Reading an antibody interface on an oyster death domain-containing protein

The surface this antibody Fv covers is formed by two helical stretches near the target's C-terminus, the loop between them, and residues from both ends of the chain. It is rich in aspartate and glutamate, with leucines and valines among them. The target is a death domain-containing protein from Ostreidae, the oysters, and the sequence may represent just one domain.

Target sequence: MAGVQTTERPPTDKELLLVSKHIGADFQLLGVGLGLTNAQIEQIRMNHSFSVQTQIFQMLIAWRNKEGRQATVKKFLEAVNDSSIDVDGEELERIFQL

Starting antibody: VH: QVQLQQSGPGLVKPSQTLSLTCGISGDSSLSKNSYWNWLRQSPSRGLEWLGRTNSRSSGKNDYAVSMKSRITINPDTSRNQFSLQLNSVTPEDTAVYYCARRELRIIEEQDGDFFVWGRGTLVTVSS VL: QSVLTQPPSASGTPGQRVTISCSGSSSNIGDYLVNWYQQVPGKPPKLLIYYDDERPSGVSDRFSGSKSGTSASLAISGLQSEDEADYYCEARDDDLSERVFGGGTKLTVL

Here is the predicted structure of the unmutated complex.
Amino acid sequence: MAGVQTTERPPTDKELLLVSKHIGADFQLLGVGLGLTNAQIEQIRMNHSFSVQTQIFQMLIAWRNKEGRQATVKKFLEAVNDSSIDVDGEELERIFQL
Amino acid sequence: QVQLQQSGPGLVKPSQTLSLTCGISGDSSLSKNSYWNWLRQSPSRGLEWLGRTNSRSSGKNDYAVSMKSRITINPDTSRNQFSLQLNSVTPEDTAVYYCARRELRIIEEQDGDFFVWGRGTLVTVSS
Amino acid sequence: QSVLTQPPSASGTPGQRVTISCSGSSSNIGDYLVNWYQQVPGKPPKLLIYYDDERPSGVSDRFSGSKSGTSASLAISGLQSEDEADYYCEARDDDLSERVFGGGTKLTVL
């Protein structure tokens, strides 16, 4: 069997939950980089006002739902890199089994 | 293209501290999306990862479990360099030491140098 | 002893295909992607294959990687004299919480 394209798959719910624990208050930069609108991010903030981690997790779920199978681990990591958010990228790679 | 310039003494006495510096030049610096690593290589142990730092404000150093008690890696953004300090060395720490840059992002159509190594510095630990 | 096991040597003649194995466990190769490095004598290692089977820009398509279970393999087709080097596999390991390397394989081109 040819090598597995682990980065060409959507992240699982568990992976997005774990990732959300490593993203901080600057998560809006990531959301925009993933192609979410400011209005979508604001709605998530309003819907989950009690927990920034829940806001981050729901934002990631919304992105994955929006893009379907095109919401890949590769595109997520590219958006993290391009948005320059303050996150430990080695922990993200460990979570995604890279 | 990023270039890594290593400096530091090639001879260290047992029980002393090994100190090396890696300067960064080219189109990269101690930037927010790069991880700056130290590794070493010896005939008896082969290649070993020692640790890394990230120059972000919330960046975290991460060290190999075997090295945690003796190692410190420090970024110096004002000089665009990062350092390795390894305390209490023994002759078993004799190795070629490498600094290296690792990128988070996957770059397939660009220069594929997301893990770029310096030229290496032989450090001998001997009386 | 290296966490990932490679044969200490391999050889071939120009034009042949050579494979280099890398044996690990479920805590490393079984869970994580494998990278390969080429090291020419006197020089630092250089990335050859990443994420099991991807080639960086500038690496010949004569080099390919594959993985099955807890073992990985580097294949070199159309062997050339400049392929004579040391080759290392590498992966993340859960038990050590870091990246681990194979012991290296010295490839000789006869």

All structures and outcomes here come from computation, and none was measured. HC and LC mark the antibody's heavy and light chain residues, and residues without either prefix belong to the target. Numbering runs sequentially along each chain. Each round alters the parent, meaning the best design so far.

In round 1, what follows from HC Ile106 to Val with LC Leu33 to His? The isoleucine grazes Lys74, and the leucine, in CDR-L1, rests on Thr6 and Leu98.

Prediction: The modelled interface deteriorates. Histidine keeps only Leu98, and valine has no lasting contact. A polar ring may suit this partly nonpolar patch less well.

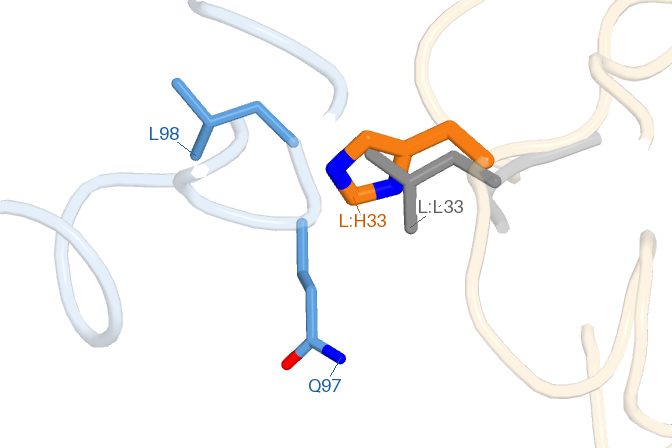
LC Leu33 to His near Gln97 and Leu98, with the parent laid onto the new pose (old side chain gray, new orange, target blue). Here and below, any dashes link polar atoms that lie close in one sampled model; some don't hold up in repeat predictions, and the text doesn't count them.

Round 2 combines HC Arg56 to Thr, LC Leu33 to Gly and LC Arg92 to Lys. Beyond the leucine's contacts, HC Arg56 touches Asp86 and hydrogen-bonds to the Val87 backbone, while LC Arg92 pairs with Glu90 and lies against Arg94. How do shorter side chains fare?

Prediction: The calculation strongly disfavors them and finds no reliable pose. Trimming three contacts together may remove too much support.

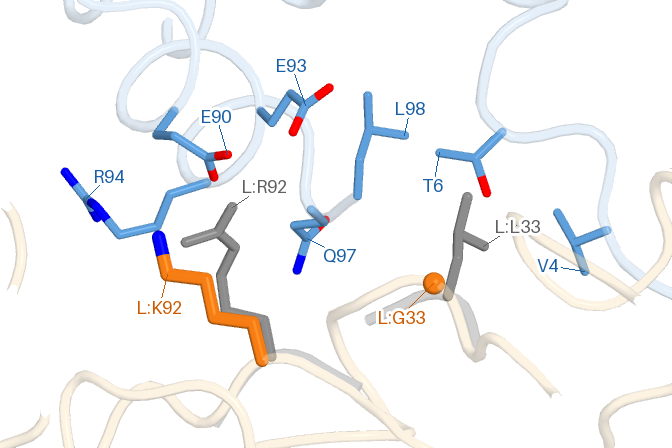
LC Arg92 to Lys and LC Leu33 to Gly, laid onto the parent's pose near Thr6, Glu90, Arg94 and Leu98.

What about HC Arg52 to Trp, HC Ser57 to Gly and LC Tyr32 to Arg in round 3? The original arginine forms a salt bridge with Asp88 and touches Glu90, the serine grazes Asp86, and the tyrosine lies on Arg94 and Gln97.

Prediction: This is a far poorer predicted binder, with no dependable placement. Tryptophan cannot form a salt bridge, and the new arginine may repel Arg94.

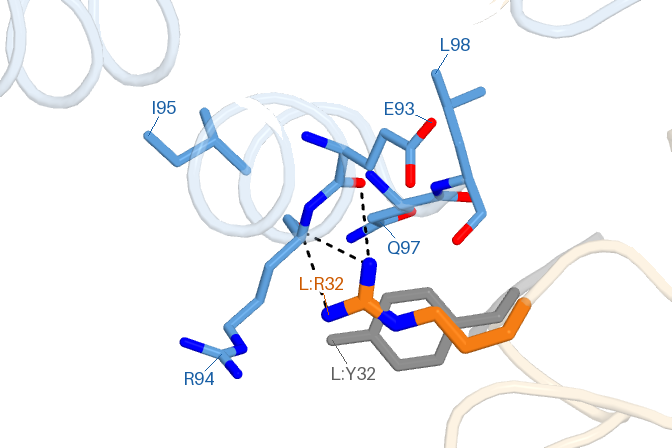
LC Tyr32 to Arg beside Arg94 and Gln97.

Round 4 tries HC Arg105 to His and LC Leu33 to Val. The arginine, in CDR-H3, touches Glu78 and Asn81 and pairs with Asp82, while the leucine covers Thr6 and Leu98. Which way does this go?

Prediction: The modelled interface improves, and both changes enter the parent. Histidine gives up the salt bridge but adds Leu77. Valine keeps both neighbors and gains a backbone-to-backbone hydrogen bond with Gln97, perhaps because a shorter side chain lets the chains approach. Either change could be responsible.

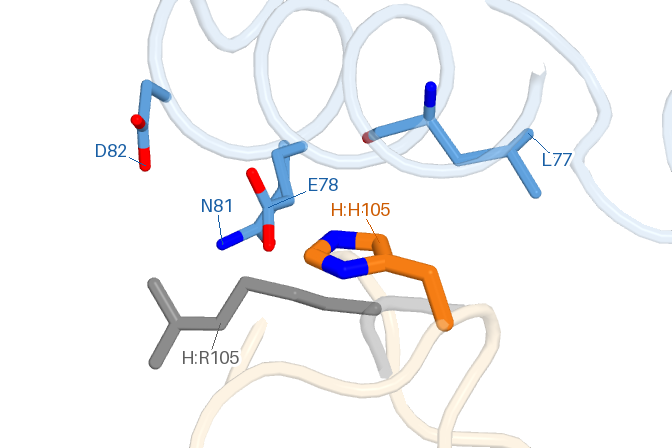
HC Arg105 to His among Leu77, Glu78, Asn81 and Asp82.

Round 5 brings HC Ile107 to Val, LC Asp53 to Asn and LC Arg99 to Tyr. The isoleucine skims Glu78 and Asn81, the aspartate skims Gly3 and Val4, and the arginine pairs with Glu93. What is the effect?

Prediction: The variant is disfavored. Valine settles on Glu78 and Asn81, asparagine holds no contact, and tyrosine hydrogen-bonds to Glu90. That neutral bond may not repay the lost charge pair.

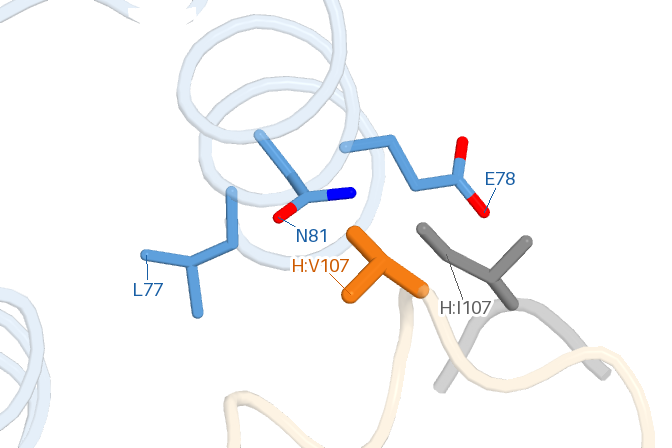
HC Ile107 to Val near Leu77, Glu78 and Asn81.

How does round 6 fare with HC Arg52 to Lys, HC Leu104 to Gly and LC Arg92 to Phe? HC Arg52 touches Glu90, and the leucine covers Gly89 and Glu93. LC Arg92, in CDR-L3, bridges both glutamates, touches Arg94 and bonds to the Leu98 backbone.

Prediction: It yields a poorer predicted binder in a shifted pose. Lysine pairs with Glu90 but sits near the like-charged Arg94, glycine hardly reaches the helix, and phenylalanine retains only Arg94. Lost packing and lost salt bridges probably both contribute.

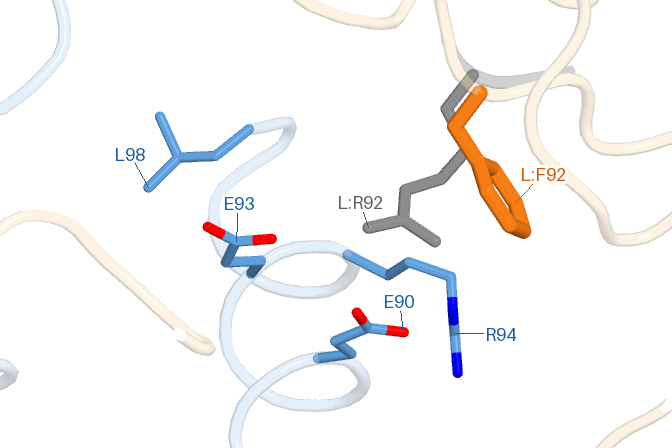
LC Arg92 to Phe near Glu90, Glu93, Arg94 and Leu98.

Round 7 makes HC Arg52 to Asn, HC Ser57 to Lys and LC Arg99 to Phe. These positions respectively touch Glu90, hydrogen-bond to Asp86 and pair with Glu93. What does redistributing the charge do?

Prediction: The modelled interface deteriorates sharply, and no trustworthy pose emerges. Losing the Glu93 salt bridge is a possible cause, though there are no new contacts to inspect.

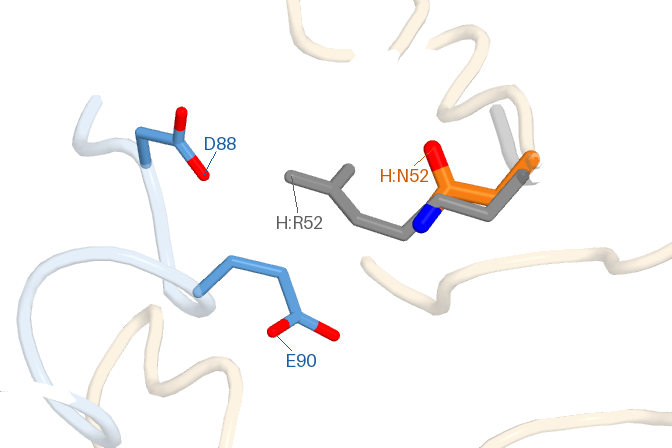
HC Arg52 to Asn, laid onto the parent's pose beside Asp88 and Glu90.

In round 8, what comes of HC Ser57 to Gly and HC His105 to Val? The serine bonds to Asp86, and the histidine lies against Leu77, Glu78 and Asn81.

Prediction: Predicted binding is about level, so the parent stays. Glycine only brushes Asp86, and valine keeps Leu77 and Glu78. Neither original side chain appears essential.

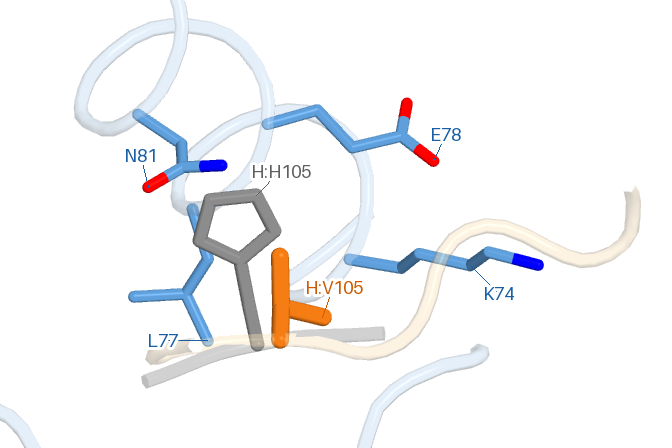
HC His105 to Val near Leu77, Glu78 and Asn81.

Round 9 joins HC Ser58 to Tyr, LC Tyr51 to Phe and LC Arg92 to Leu. The serine hydrogen-bonds along the loop from Asp86 to Asp88, LC Tyr51 rests on Thr7 and Leu98, and the arginine bridges Glu90 and Glu93. How does the calculation respond?

Prediction: The set is heavily disfavored. Phenylalanine preserves its packing, but the new tyrosine loses the loop, leucine holds only Arg94, and LC Val33 loses its bond to Gln97. The missing salt bridges and the added bulk beside the loop are plausible causes.

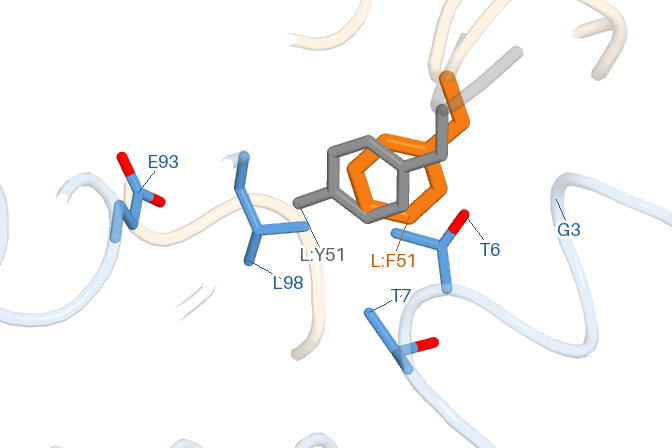
LC Tyr51 to Phe near Thr6, Thr7 and Leu98.

What happens in round 10 with HC Tyr35 to Ala, HC Arg52 to Asn and HC Ser58 to Asp? The tyrosine covers Gly89 and Glu90 and bonds to their backbone, the arginine touches Glu90, and the serine grips the Asp86 loop.

Prediction: There is little difference, and the parent is kept. Alanine grazes Glu90, asparagine hydrogen-bonds to it, and aspartate leaves the loop. The contacts do not explain this tolerance, which hints that the LC arginines mattered in rounds 7 and 9.

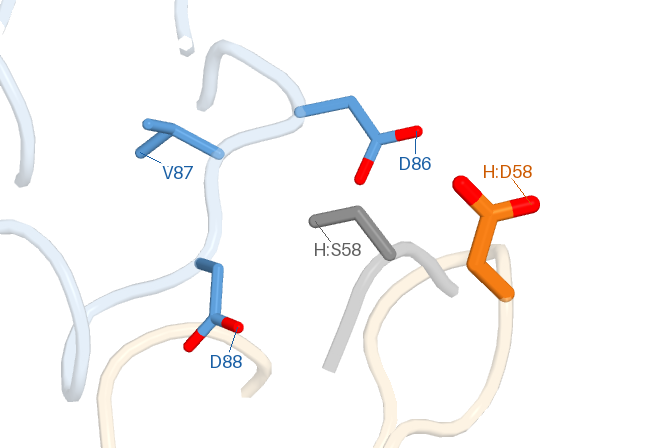
HC Ser58 to Asp beside Asp86, Val87 and Asp88.

Round 11 pairs HC Asn33 to Asp with LC Glu54 to Phe. The asparagine hydrogen-bonds to Asn81, while the glutamate has no regular partner. Does the balance move?

Prediction: The calculation rates the two designs about equally, and neither change is retained. Neither new side chain engages the target, so the bond to Asn81 seems dispensable.

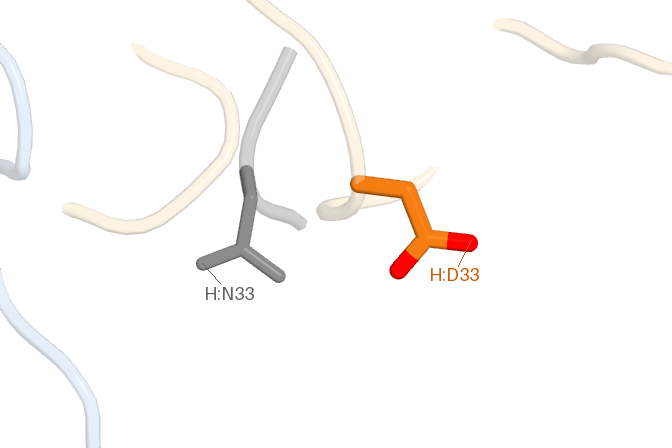
HC Asn33 to Asp, with the parent laid onto the new pose and no target residue close enough to draw.

Round 12 introduces HC Arg56 to Leu, HC Leu104 to Ile and LC Tyr32 to Trp. The arginine bonds to the Ile85 backbone, HC Leu104 covers Gly89 and Glu93, and the tyrosine meets Arg94 and Gln97. What results?

Prediction: The variant is a poorer predicted binder. Isoleucine and tryptophan keep those neighbors, but HC Leu56 finds no partner and the LC Val33 bond to Gln97 disappears. The lost backbone hydrogen bonds may outweigh bonds gained elsewhere.

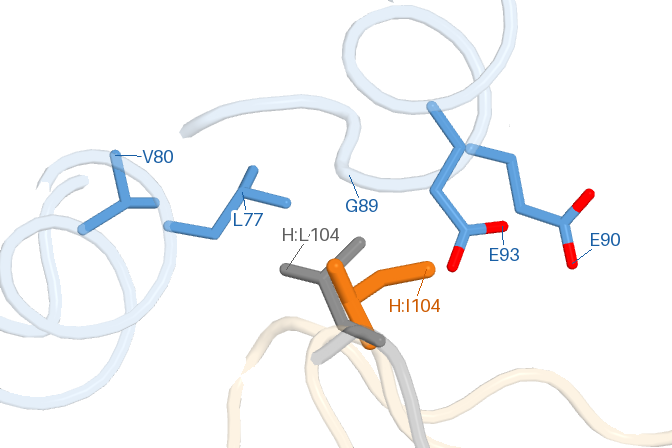
HC Leu104 to Ile near Gly89, Glu90 and Glu93.

Where do HC Tyr35 to Leu, HC Arg56 to Leu and HC Ser58 to Thr lead in round 13? Together the original residues hydrogen-bond along the stretch from Ile85 to Glu90.

Prediction: The modelled interface deteriorates. HC Leu35 sits on Gly89 and Glu93, HC Leu56 is disengaged, and threonine just reaches Asp86. Since round 10 tolerated changes at the other two positions, suspicion falls on losing the arginine.

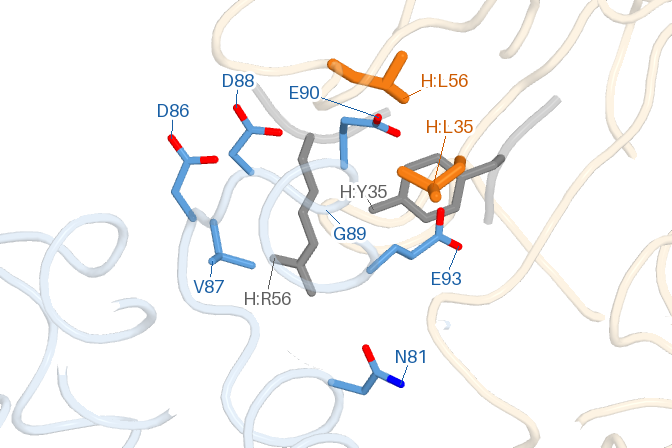
HC Tyr35 to Leu and HC Arg56 to Leu near Asp86, Gly89, Glu90 and Glu93.

Round 14 combines HC Asn33 to Leu, HC Tyr35 to Phe and HC His105 to Val. The asparagine bonds to Asn81, the tyrosine bonds to the Gly89 and Glu90 backbone, and the histidine touches Leu77, Glu78 and Asn81. How do less polar residues fare?

Prediction: They are favored by the calculation, and this becomes the parent. Leucine lies on Val80 and Asn81, bonding to the latter through its backbone. Phenylalanine covers Gly89 and Glu93, valine touches Leu77, and HC Arg56 gains bonds to the Val80 and Asn81 backbone. Nonpolar packing on the helices may help, though no change is tested alone.

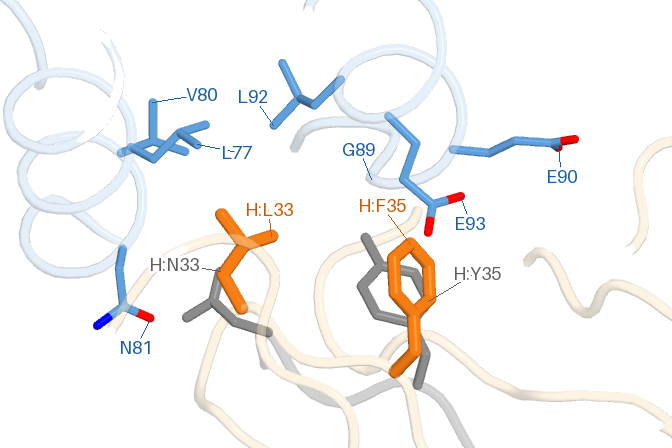
HC Asn33 to Leu and HC Tyr35 to Phe near Val80, Asn81, Gly89 and Glu93.

What do HC Ile106 to Tyr, LC Tyr51 to His and LC Arg92 to Thr do in round 15? The isoleucine has no stable contact, LC Tyr51 covers Thr6 and Leu98, and the arginine bridges Glu90 and Glu93.

Prediction: A poorer predicted binder results. The new tyrosine skims Lys74 and Glu78, histidine keeps only Leu98, and threonine bonds to the Leu98 backbone. Losing two salt bridges is a likely cost.

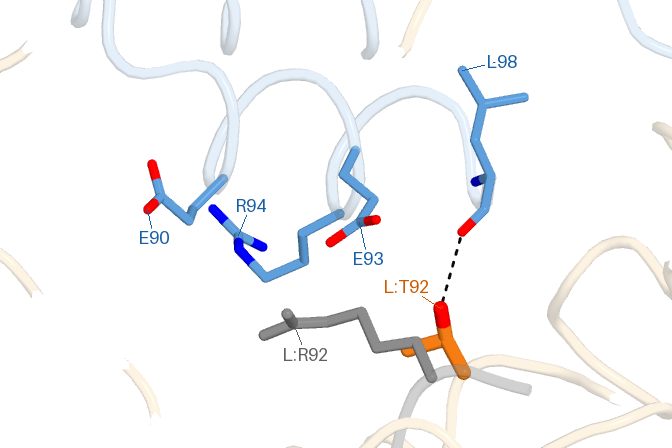
LC Arg92 to Thr near Glu90, Glu93, Arg94 and Leu98.

Round 16 tries HC Arg52 to Tyr, LC Arg92 to Met and LC Ser97 to Ile. Both arginines pair with Glu93, and LC Arg92 also pairs with Glu90, which the serine brushes. What is the outcome?

Prediction: The calculation disfavors the combination. Tyrosine hydrogen-bonds to Glu90, while methionine and isoleucine make only glancing contacts. Methionine offers length without charge, which probably suits these glutamates poorly.

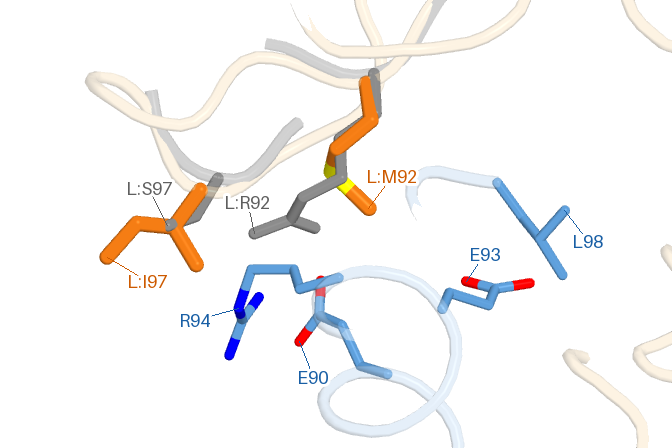
LC Arg92 to Met and LC Ser97 to Ile near Glu90, Glu93 and Arg94.

In round 17, how do HC Arg56 to Met, LC Tyr51 to His and LC Arg99 to Tyr compare? HC Arg56 bonds to the backbone of Val80, Asn81 and Ile85, LC Tyr51 covers Thr6 and Leu98, and LC Arg99 holds Glu93 and the Leu98 backbone.

Prediction: The modelled interface deteriorates. Histidine keeps both neighbors and tyrosine hydrogen-bonds to Glu93, but methionine loses touch, presumably because its side chain cannot donate hydrogen bonds. The lost salt bridge may add to the cost.

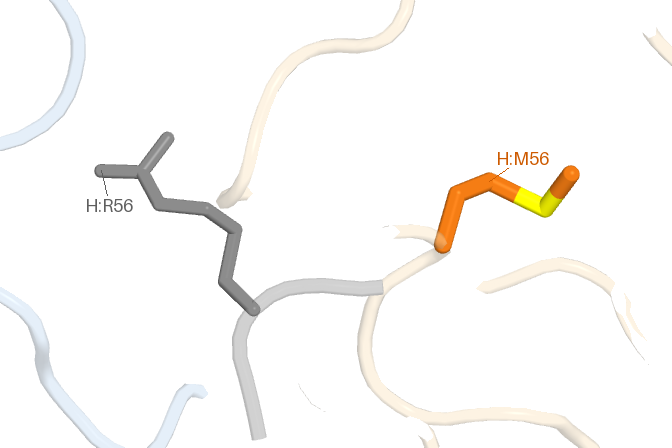
HC Arg56 to Met, with the parent laid onto the new pose and no target residue within drawing distance.

The best design is that of round 14, a far better predicted binder than the start, with a confidently modelled interface. It carries HC Asn33 to Leu, HC Tyr35 to Phe, HC Arg105 to Val (by way of His) and LC Leu33 to Val.

Final antibody: VH: QVQLQQSGPGLVKPSQTLSLTCGISGDSSLSKLSFWNWLRQSPSRGLEWLGRTNSRSSGKNDYAVSMKSRITINPDTSRNQFSLQLNSVTPEDTAVYYCARRELVIIEEQDGDFFVWGRGTLVTVSS VL: QSVLTQPPSASGTPGQRVTISCSGSSSNIGDYVVNWYQQVPGKPPKLLIYYDDERPSGVSDRFSGSKSGTSASLAISGLQSEDEADYYCEARDDDLSERVFGGGTKLTVL

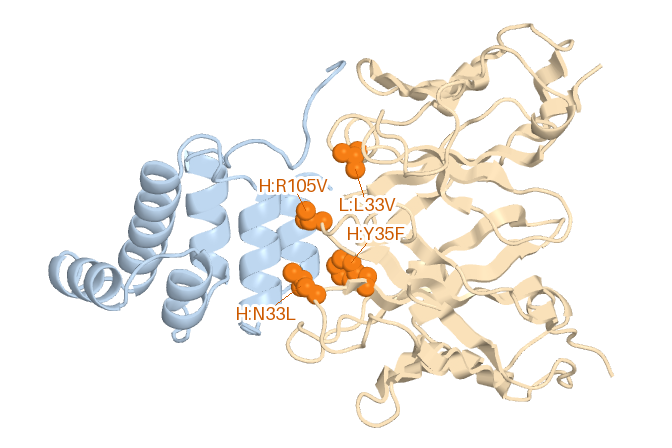
The final complex, with the target pale blue, the antibody pale orange and side chains that differ from the start as orange spheres.

The predictions favor arginine at LC 92 and LC 99, facing the acidic helix around Glu90 and Glu93, and at HC 56, where it donates hydrogen bonds to the target's backbone. Every variant replacing one of these was disfavored, although always alongside other changes. HC Arg102, never varied, also pairs with Glu93.

Around that charged center, the calculation favors nonpolar packing: HC Leu33 on Val80, HC Phe35 over Gly89, HC Val105 on Leu77, and LC Val33 on Thr6 and Leu98. The best design also keeps HC Leu104 on Leu92, with LC Tyr32 and LC Tyr51 against the target's chain ends. HC 52, HC 57 and HC 58 tolerate some substitutions. The predictions argue mainly against trading the three key arginines for neutral side chains, even ones that add bulk or a new hydrogen bond.